# Reviewing a minibinder against ribonuclease VapC

The starting design is an 86-residue, three-helix minibinder that rests one loop and its third helix against ribonuclease VapC from Gemmatimonadota.

Target sequence: MIVYAESSAVLAWLLGEARGDEVAQALGGAERIVASDLTLVECERVLIRAWSSGLLSEAARADQGAHLSRAAARWTILTLDEAVTERARRPFPLEPVRTLDALHLACALVARSAAPDVAVLSLDQHVLENATRLGFEVLP

Starting design: MSRFDRLWRRWQATEARYERTRDPRLIRRMERLLAEMKVELAAFSRRIRAASGHGNRLPVADAKELLRQQAAVFRAIRVIRRIRRE

Computed backbone of the complex, before any changes:
């Protein structure tokens, strides 16, 4: 099964947050993990905010950024090109959808256009509800 | 049509013949074709990663083709595992 990893899930896994173990199991069971430039940007921005607000040391931010980079090196990372942005400009089943969530769902749709067995991995309930309505299997 | 596509079509035709005939030689042919598909997939993956300049960060067109080939290989693996359990 190919799995599209949305930022909320990747962050929970990366930072060892609640449900991070469920996400780790879903990532480990995937034949291929797909993410996007958006996934990487969002995760790094969260690490930066945590450091600037005093929740992470500079060393911890760097360690977590390196961890993300090592994991992502094995993933397929979609650029946010025209196919993705054009689909994100169209409605989703459960509007309103935030711009970043629309981009994630569009990436998942683009992946499914090439491979029929794509699941959406997220901890964001609204992303999961839209993915279900779009016919995706959802994880964790 | 790429070499991967020719291999994939031959794999699918061989699978269909196996389902009709149950000839065990066709299982070995499906395995040989799968091995060649894996080689082509690895070669394609290396080419598009070299061209991207970022390794695994891919334009959508290249990512779609990569995912399409991976899905075919994963399906072929699952089918052969099922046959071998029978």
């Amino acid at each position: 099964m190919i799995v599209y990893a949305e930022s909320s899930a990747v962050l929970a896994w990366l930072l060892g947050e609640a449900r991070g173990d469920e996400v780790a199991q879903a990532l480990g069971g995937a034949e291929r993990i797909v993410a996007s430039d958006l996934t990487l940007v969002e995760c790094e921005r969260v690490l930066i905010r945590a450091w600037s607000s005093g929740l992470l040391s500079e060393a911890a931010r760097a360690d977590q950024g390196a961890h993300l980079s090592r994991a992502a090196a094995r993933w397929t990372i979609l650029t946010l090109d025209e196919a993705v942005t054009e689909r994100a400009r169209r409605p989703f089943p459960l509007e309103p959808v935030r711009t970043l969530d629309a981009l994630h769902l569009a990436c998942a749709l683009v992946a499914r256009s090439a491979a029929p067995d794509v699941a959406v991995l997220s901890l964001d309930q609204h992303v999961l509800e839209n993915a279900t309505r779009l016919g995706f299997e959802v994880l964790p | 049509m790429s070499r991967f596509d020719r291999l994939w079509r031959r794999w699918q035709a061989t699978e269909a013949r196996y389902e009709r005939t149950r000839d065990p030689r066709l299982i070995r042919r499906m395995e040989r074709l799968l091995a060649e598909m894996k080689v082509e997939l690895a070669a394609f993956s290396r080419r598009i990663r070299a061209a991207s300049g970022h390794g695994n960060r891919l334009p959508v067109a290249d990512a779609k083709e990569l995912l399409r080939q991976q899905a075919a290989v994963f399906r072929a693996i699952r089918v052969i595992r099922r046959i071998r359990r029978e």

Binder loop residues N56 to L58 run alongside a target strand, pairing backbone to backbone with the target's I77 and T79. Helix 3 lays V60, K64, L67 and A71 across a largely hydrophobic surface, then brings Q70, F74 and R78 to the target's charged E31 and R32.

All structures and binding effects described here are computed, and none is measured. Each variant is made from the best design so far and compared with it, and mutations carry forward only where stated.

## R57V and L58T

In the binder loop, R57 forms a salt bridge with target D37 and lies against I77, while the L58 backbone hydrogen-bonds to target I77 and T79. The predicted effect of replacing both is strongly negative, and the binder cannot be placed reliably. Valine cannot keep the salt bridge, which may contribute, although the mutations are not separated.

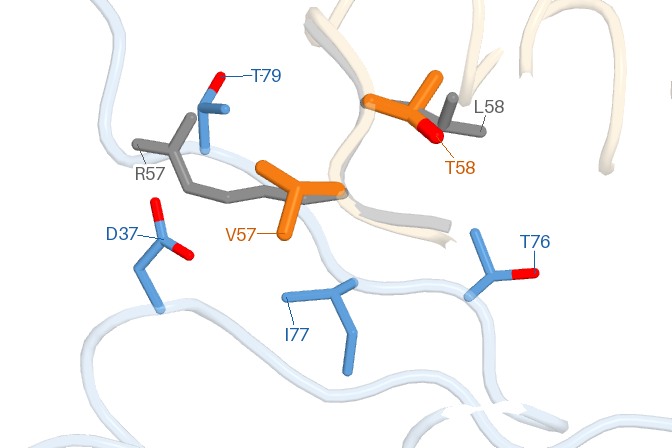
R57V and L58T, with old side chains in gray, new ones in orange, and target D37, T76, I77 and T79 in blue. Dashes in these pictures mark polar contacts in a single prediction; the description keeps to bonds found in a majority of the models.

## L58H and K64Y

Binder L58 supplies backbone pairing, and K64 on helix 3 rests against target V110 and A114. This pair has a negative predicted effect. No dependable binding arrangement emerges, so contacts cannot show whether one new ring or both fit poorly.

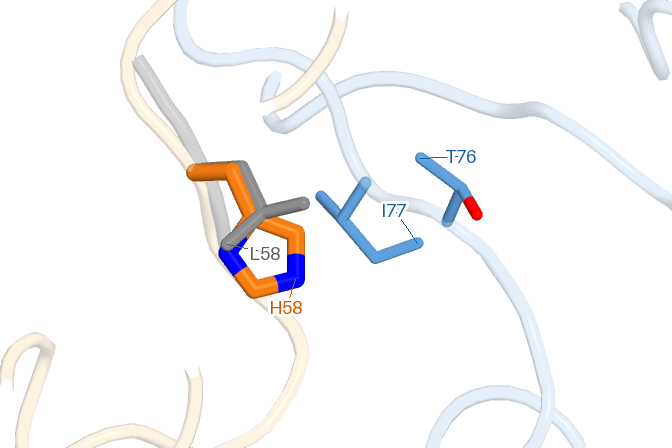
L58H beside target T76 and I77.

## N56F and F74L

Binder N56 hydrogen-bonds to the backbone of target A72 and W75, touches A73 and pairs with I77. On helix 3, F74 lies against target E31 and R32. The predicted effect is negative by a wide margin, leaving the binder's position uncertain. Phenylalanine lacks asparagine's hydrogen-bonding amide and leucine offers less surface than an aromatic ring, so either could be costly.

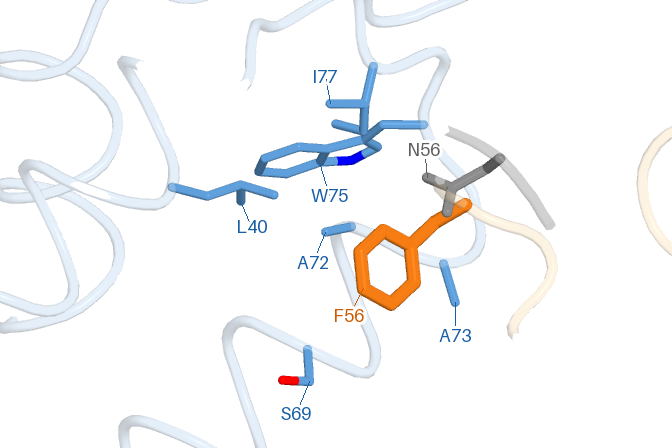
N56F among target A72, A73, W75 and I77.

## A63R and F74Y

Binder A63 grazes target T76 and L78, while F74, farther along helix 3, meets target E31 and R32. Together the mutations have a large negative predicted effect, with no trustworthy placement. Arginine may be too long for the space at 63, though the added hydroxyl at 74 could also matter.

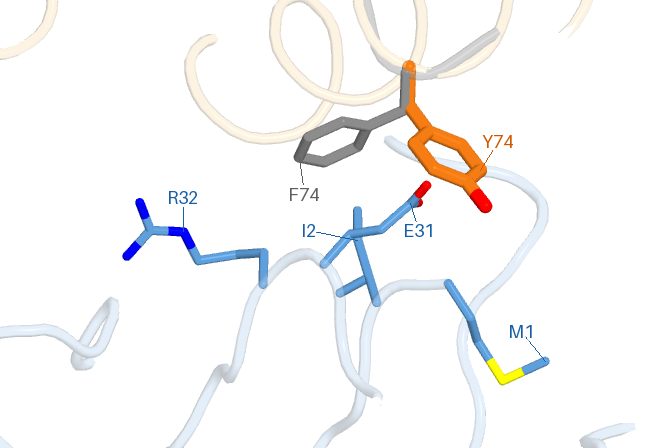
F74Y near target M1, I2, E31 and R32, with the variant laid onto the earlier design's pose.

## Q70F

Q70, on the binder's third helix, leans against target R32. The predicted effect is positive, and Q70F is carried forward. F70 keeps the same partner. A flat ring probably covers the arginine's long side chain and planar tip better than flexible glutamine does.

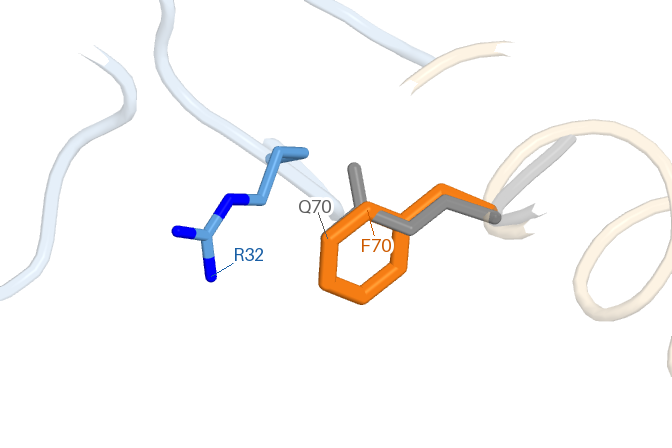
Q70F next to target R32.

## I48V

Binder I48 sits in helix 2 and has no lasting contact with the target. Shortening it has an essentially neutral predicted effect, and the mutation is not kept. V48 also stays off the target, which probably explains the indifference.

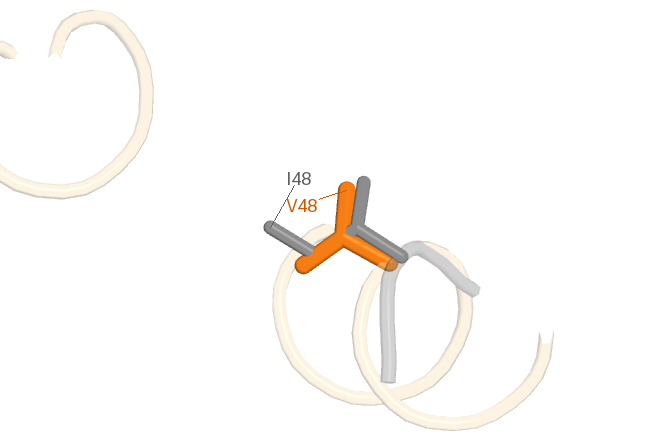
I48V, with no target residue near enough to draw.

## R10Q, A43K and I48V

R10 in binder helix 1, like A43 and I48 in helix 2, does not consistently touch the target. The combined predicted effect is neutral, so the best design so far stands. None of the replacements picks up a steady contact.

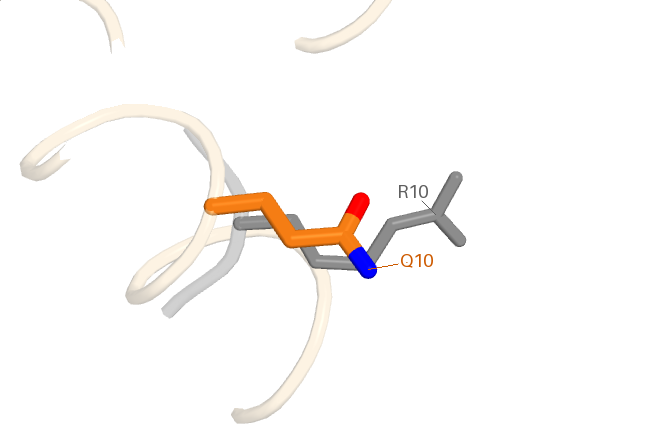
R10Q, with no target residue in drawing range.

## R68Y, F70T and F74N

Along binder helix 3, R68 brushes target A114, F70 covers target R32, and F74 meets both E31 and R32. The variant's predicted effect is strongly negative.

Y68 still only brushes A114, while T70 hydrogen-bonds to R32 and N74 touches and hydrogen-bonds to E31. Binder R57 and L66 also gain contacts with target T79 and R32, respectively. The likely lesson is that small polar side chains, even with new hydrogen bonds, do not replace the aromatic surface on this patch.

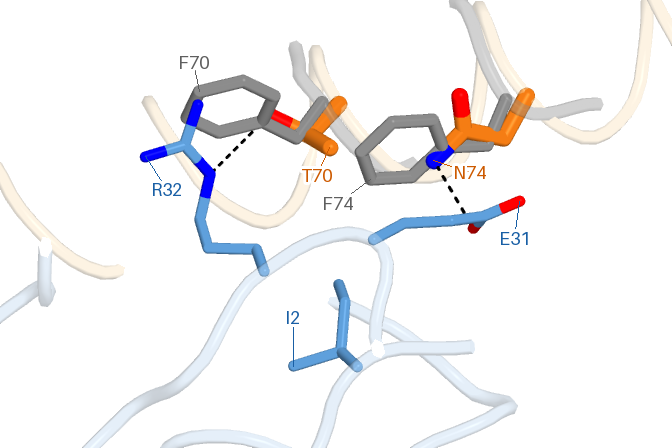
F70T and F74N facing target I2, E31 and R32.

## R10Q and R49E

Binder R10 has no regular target partner, whereas R49 in helix 2 holds a positive charge near target R32. Here the predicted effect is positive, and both mutations join Q70F.

Neither new residue makes a steady contact, but binder F74 now also reaches target I2. Relief of charge repulsion at 49 is the plausible reason, especially as R10Q appears in an earlier neutral combination, though R49E is not tested alone.

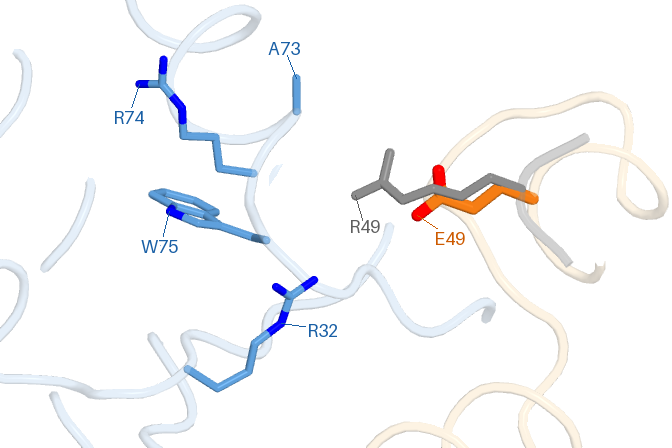
R49E with target R32, A73, R74 and W75.

## R85A

R85, near the end of binder helix 3, has no persistent target contact. The predicted effect of alanine here is negligible, and the variant is set aside. A85 likewise stays out of the interface.

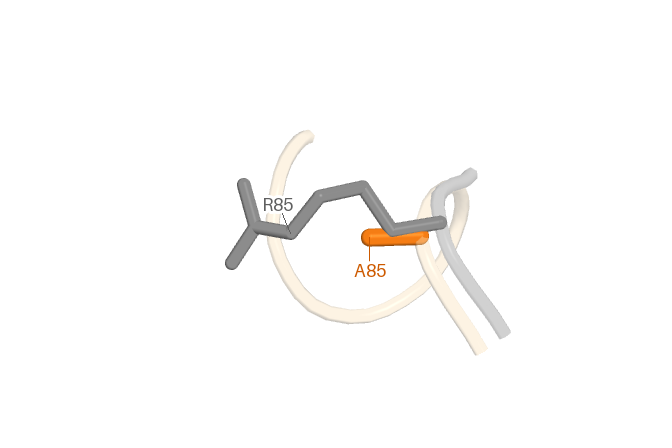
R85A, too far from the target for any of its residues to appear.

## N56R, P59V and F74Q

Binder N56 bonds to the target backbone at A72, W75 and I77, P59 skims target T79 and D81, and F74 contacts target I2, E31 and R32. A large negative predicted effect follows, and the complex has no reliable geometry. Losing the short amide at 56 or the ring at 74 could explain it, as could loosening the loop by removing proline.

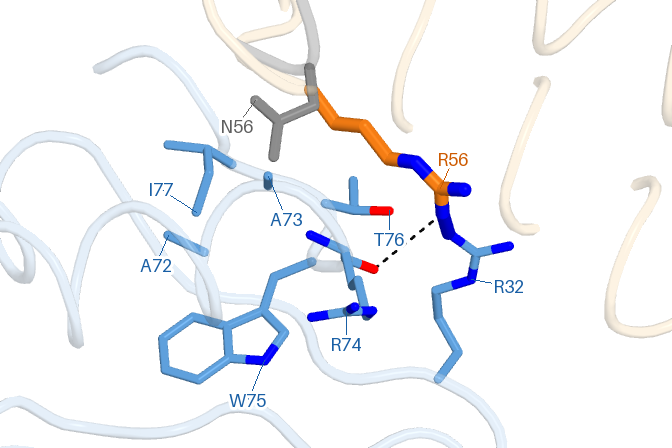
N56R near target R32 and the stretch from A72 to I77.

## A63V and L67I

Binder A63 lightly touches target T76 and L78, and L67 nestles among target I2, V34 and A111. The predicted effect is sharply negative.

V63 makes fuller contact with T76 and L78, while I67 keeps V34 and A111 but trades I2 for A114. Farther along, binder A71 loses target A115, and F74 loses target I2 and R32. Both new side chains branch close to the backbone, which may shift the helix and spoil its fit downstream.

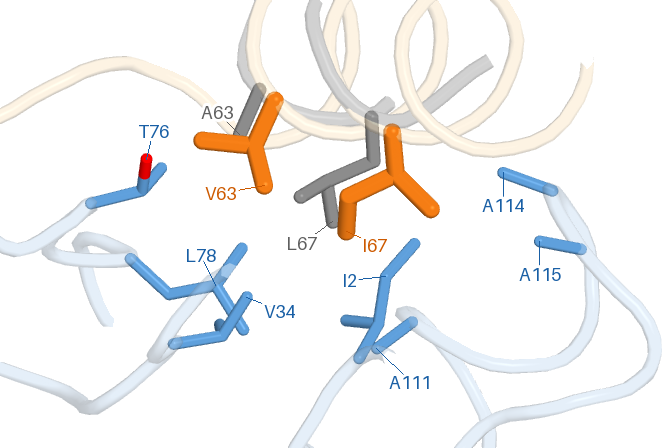
A63V and L67I among target I2, V34, T76, L78, A111 and A114.

## A63S

This mutation adds a hydroxyl to binder A63, whose methyl just reaches target T76 and L78. On its own, it has a strongly negative predicted effect.

S63 makes only glancing contact with target T76, I77 and L78, and binder L58 loses its backbone hydrogen bonds to target I77 and T79. A polar group in this close space seems to disturb the neighbouring strand pairing. Light contact, then, need not mean a position is free to vary.

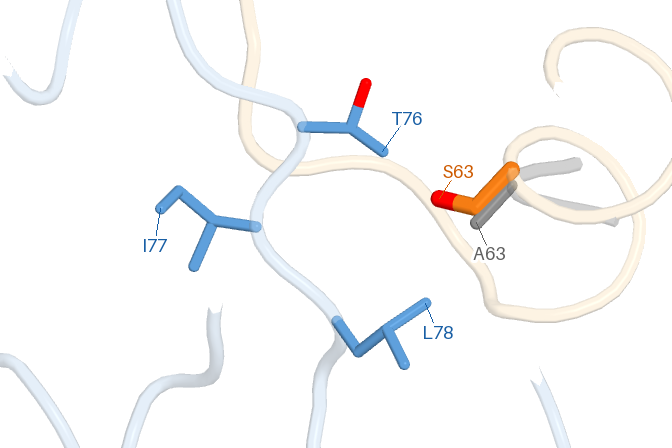
A63S beside target T76, I77 and L78.

## W11Y, A43K and I48V

W11 in binder helix 1 and A43 and I48 in helix 2 all lack stable target contacts. With a roughly neutral predicted effect, these mutations are not adopted. The new residues also remain outside the interface, consistent with tolerance at these positions.

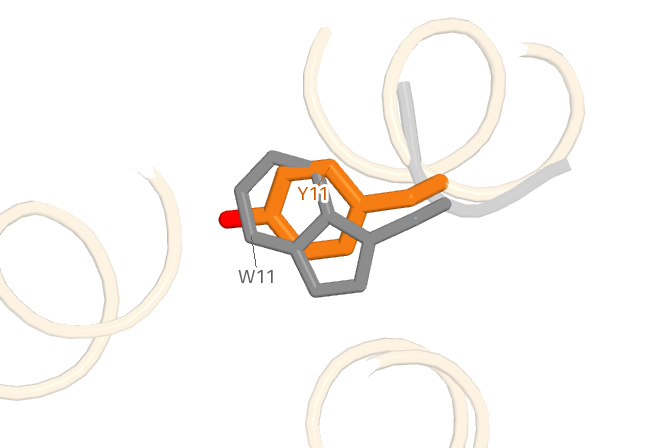
W11Y, with no target residue close enough to show.

## R57N and L58E

Binder R57 bridges to target D37 and touches I77, while L58 pairs with the target backbone. The predicted effect is heavily negative, and no convincing placement is found. Removing a positive charge and adding a negative one probably suits the neighbourhood of acidic D37 poorly.

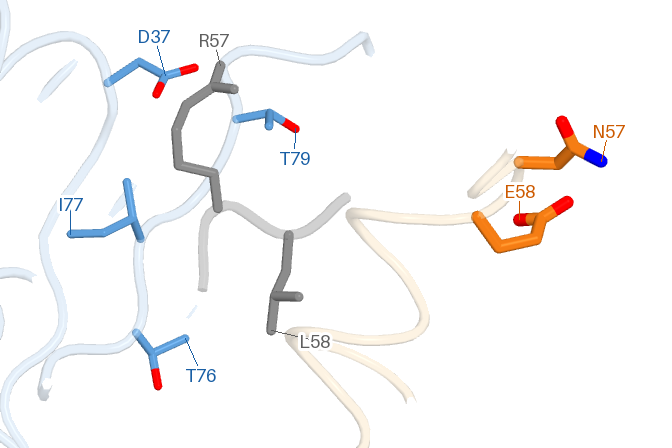
R57N and L58E near target D37, T76, I77 and T79, with the variant superimposed on the earlier design's pose.

## R57M, L58H and K64Y

Binder R57 supplies the salt bridge to target D37, L58 the backbone pairing, and K64 the contact with target V110 and A114. Changing all three gives a strongly negative predicted effect, with the binding geometry unresolved. The drop is larger than for L58H and K64Y alone, which fits a role for the salt bridge, although the two variants have different parents.

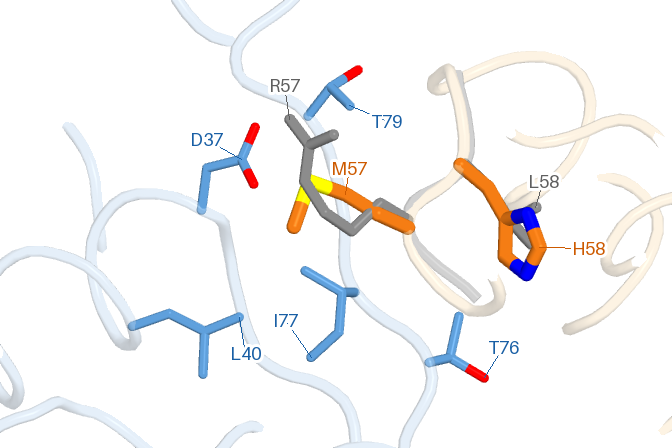
R57M and L58H with target D37, L40, T76, I77 and T79.

## I48V, H54K and R85A

None of binder I48 in helix 2, H54 in the loop or R85 in helix 3 engages the target steadily. The predicted effect is positive, and all three mutations are kept.

The replacements form no steady contacts either, so contacts do not explain the gain. I48V and R85A are each neutral alone, which points to H54K or to the combination.

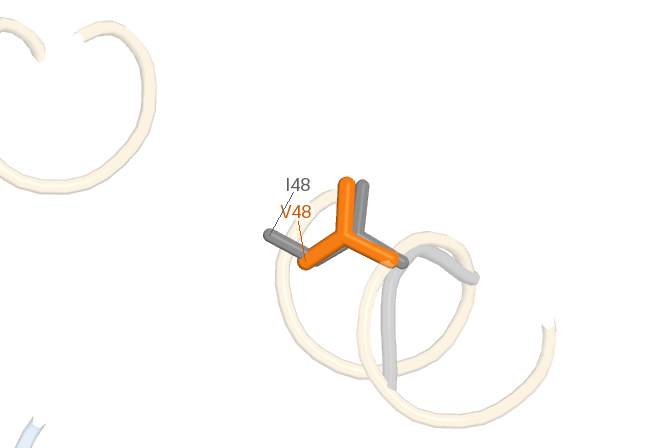
I48V, shown without target residues because none lies close enough.

## L58E and P59A

The backbone of binder L58 bonds to target I77 and T79, and P59 sits in faint contact with target T79 and D81. For this pair the predicted effect is strongly negative, and the binder finds no well-defined position. A new negative charge near an acidic part of the target, a more flexible loop, or both may undermine the pairing.

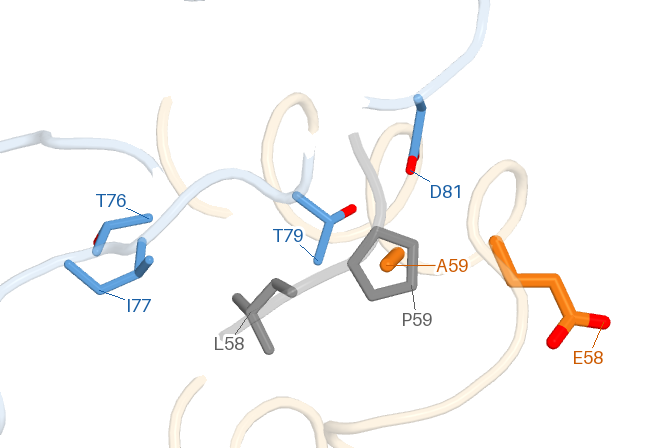
L58E and P59A near target T76, I77, T79 and D81, with the variant overlaid on the earlier design's pose.

## V60D and L67T

Binder V60 rests on target D81 and V110 and makes a backbone hydrogen bond to D81, while L67 sits against target I2, V34 and A111. The predicted effect is negative and large, without a credible bound arrangement. Aspartate probably repels D81, and the smaller, polar threonine would cover the hydrophobic patch less well.

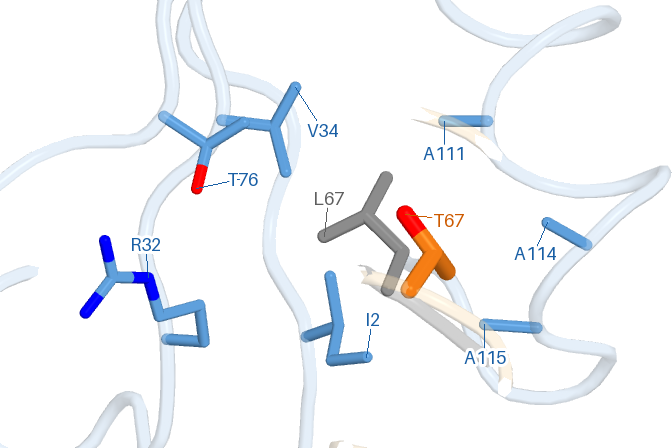
L67T among target I2, V34, A111, A114 and A115, with the variant placed on the earlier design's pose.

## The design with R10Q, I48V, R49E, H54K, Q70F and R85A

The best design overall is: MSRFDRLWRQWQATEARYERTRDPRLIRRMERLLAEMKVELAAFSRRVEAASGKGNRLPVADAKELLRQFAAVFRAIRVIRRIRAE

Relative to the start, these mutations together have a strongly positive predicted effect, and the interface is modelled with confidence. The loop pairing and helix placement persist, with binder F70 against target R32, F74 extending to target I2, and K64 adding a hydrogen bond to target S113.

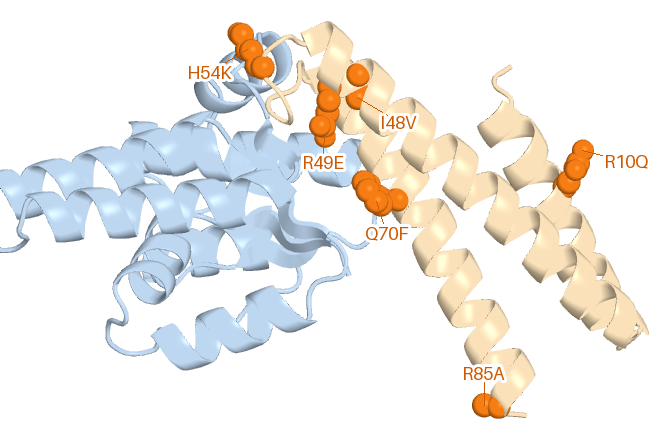
The final complex, with the target in pale blue, the binder in pale orange and side chains that differ from the start as orange spheres.

## What this target wants from a binder

The predictions favor a loop that pairs with the target backbone at I77 and T79. On the binder, that goes with a short amide at 56, a positive side chain at 57 for target D37, and leucine and proline at 58 and 59. Every variant that alters these residues does worse, though each carries several mutations, so the individual preferences remain inferences.

On helix 3, they favor a small nonpolar alanine at 63, where even serine is costly, along with hydrophobic valine at 60 and leucine at 67. Binder K64 and A71 extend that contact surface, and R78 forms a salt bridge with target E31. Phenylalanines at 70 and 74 suit the target patch of I2, E31 and R32, with the cleanest evidence at 70.

The predictions argue against acidic residues at 58 or 60, extra branching at 63 and 67 together, small polar replacements for the phenylalanines, and probably a positive charge at 49 near target R32. Binder positions 10, 11, 43, 48, 54 and 85 tolerate the mutations tried and appear to offer the most room for change.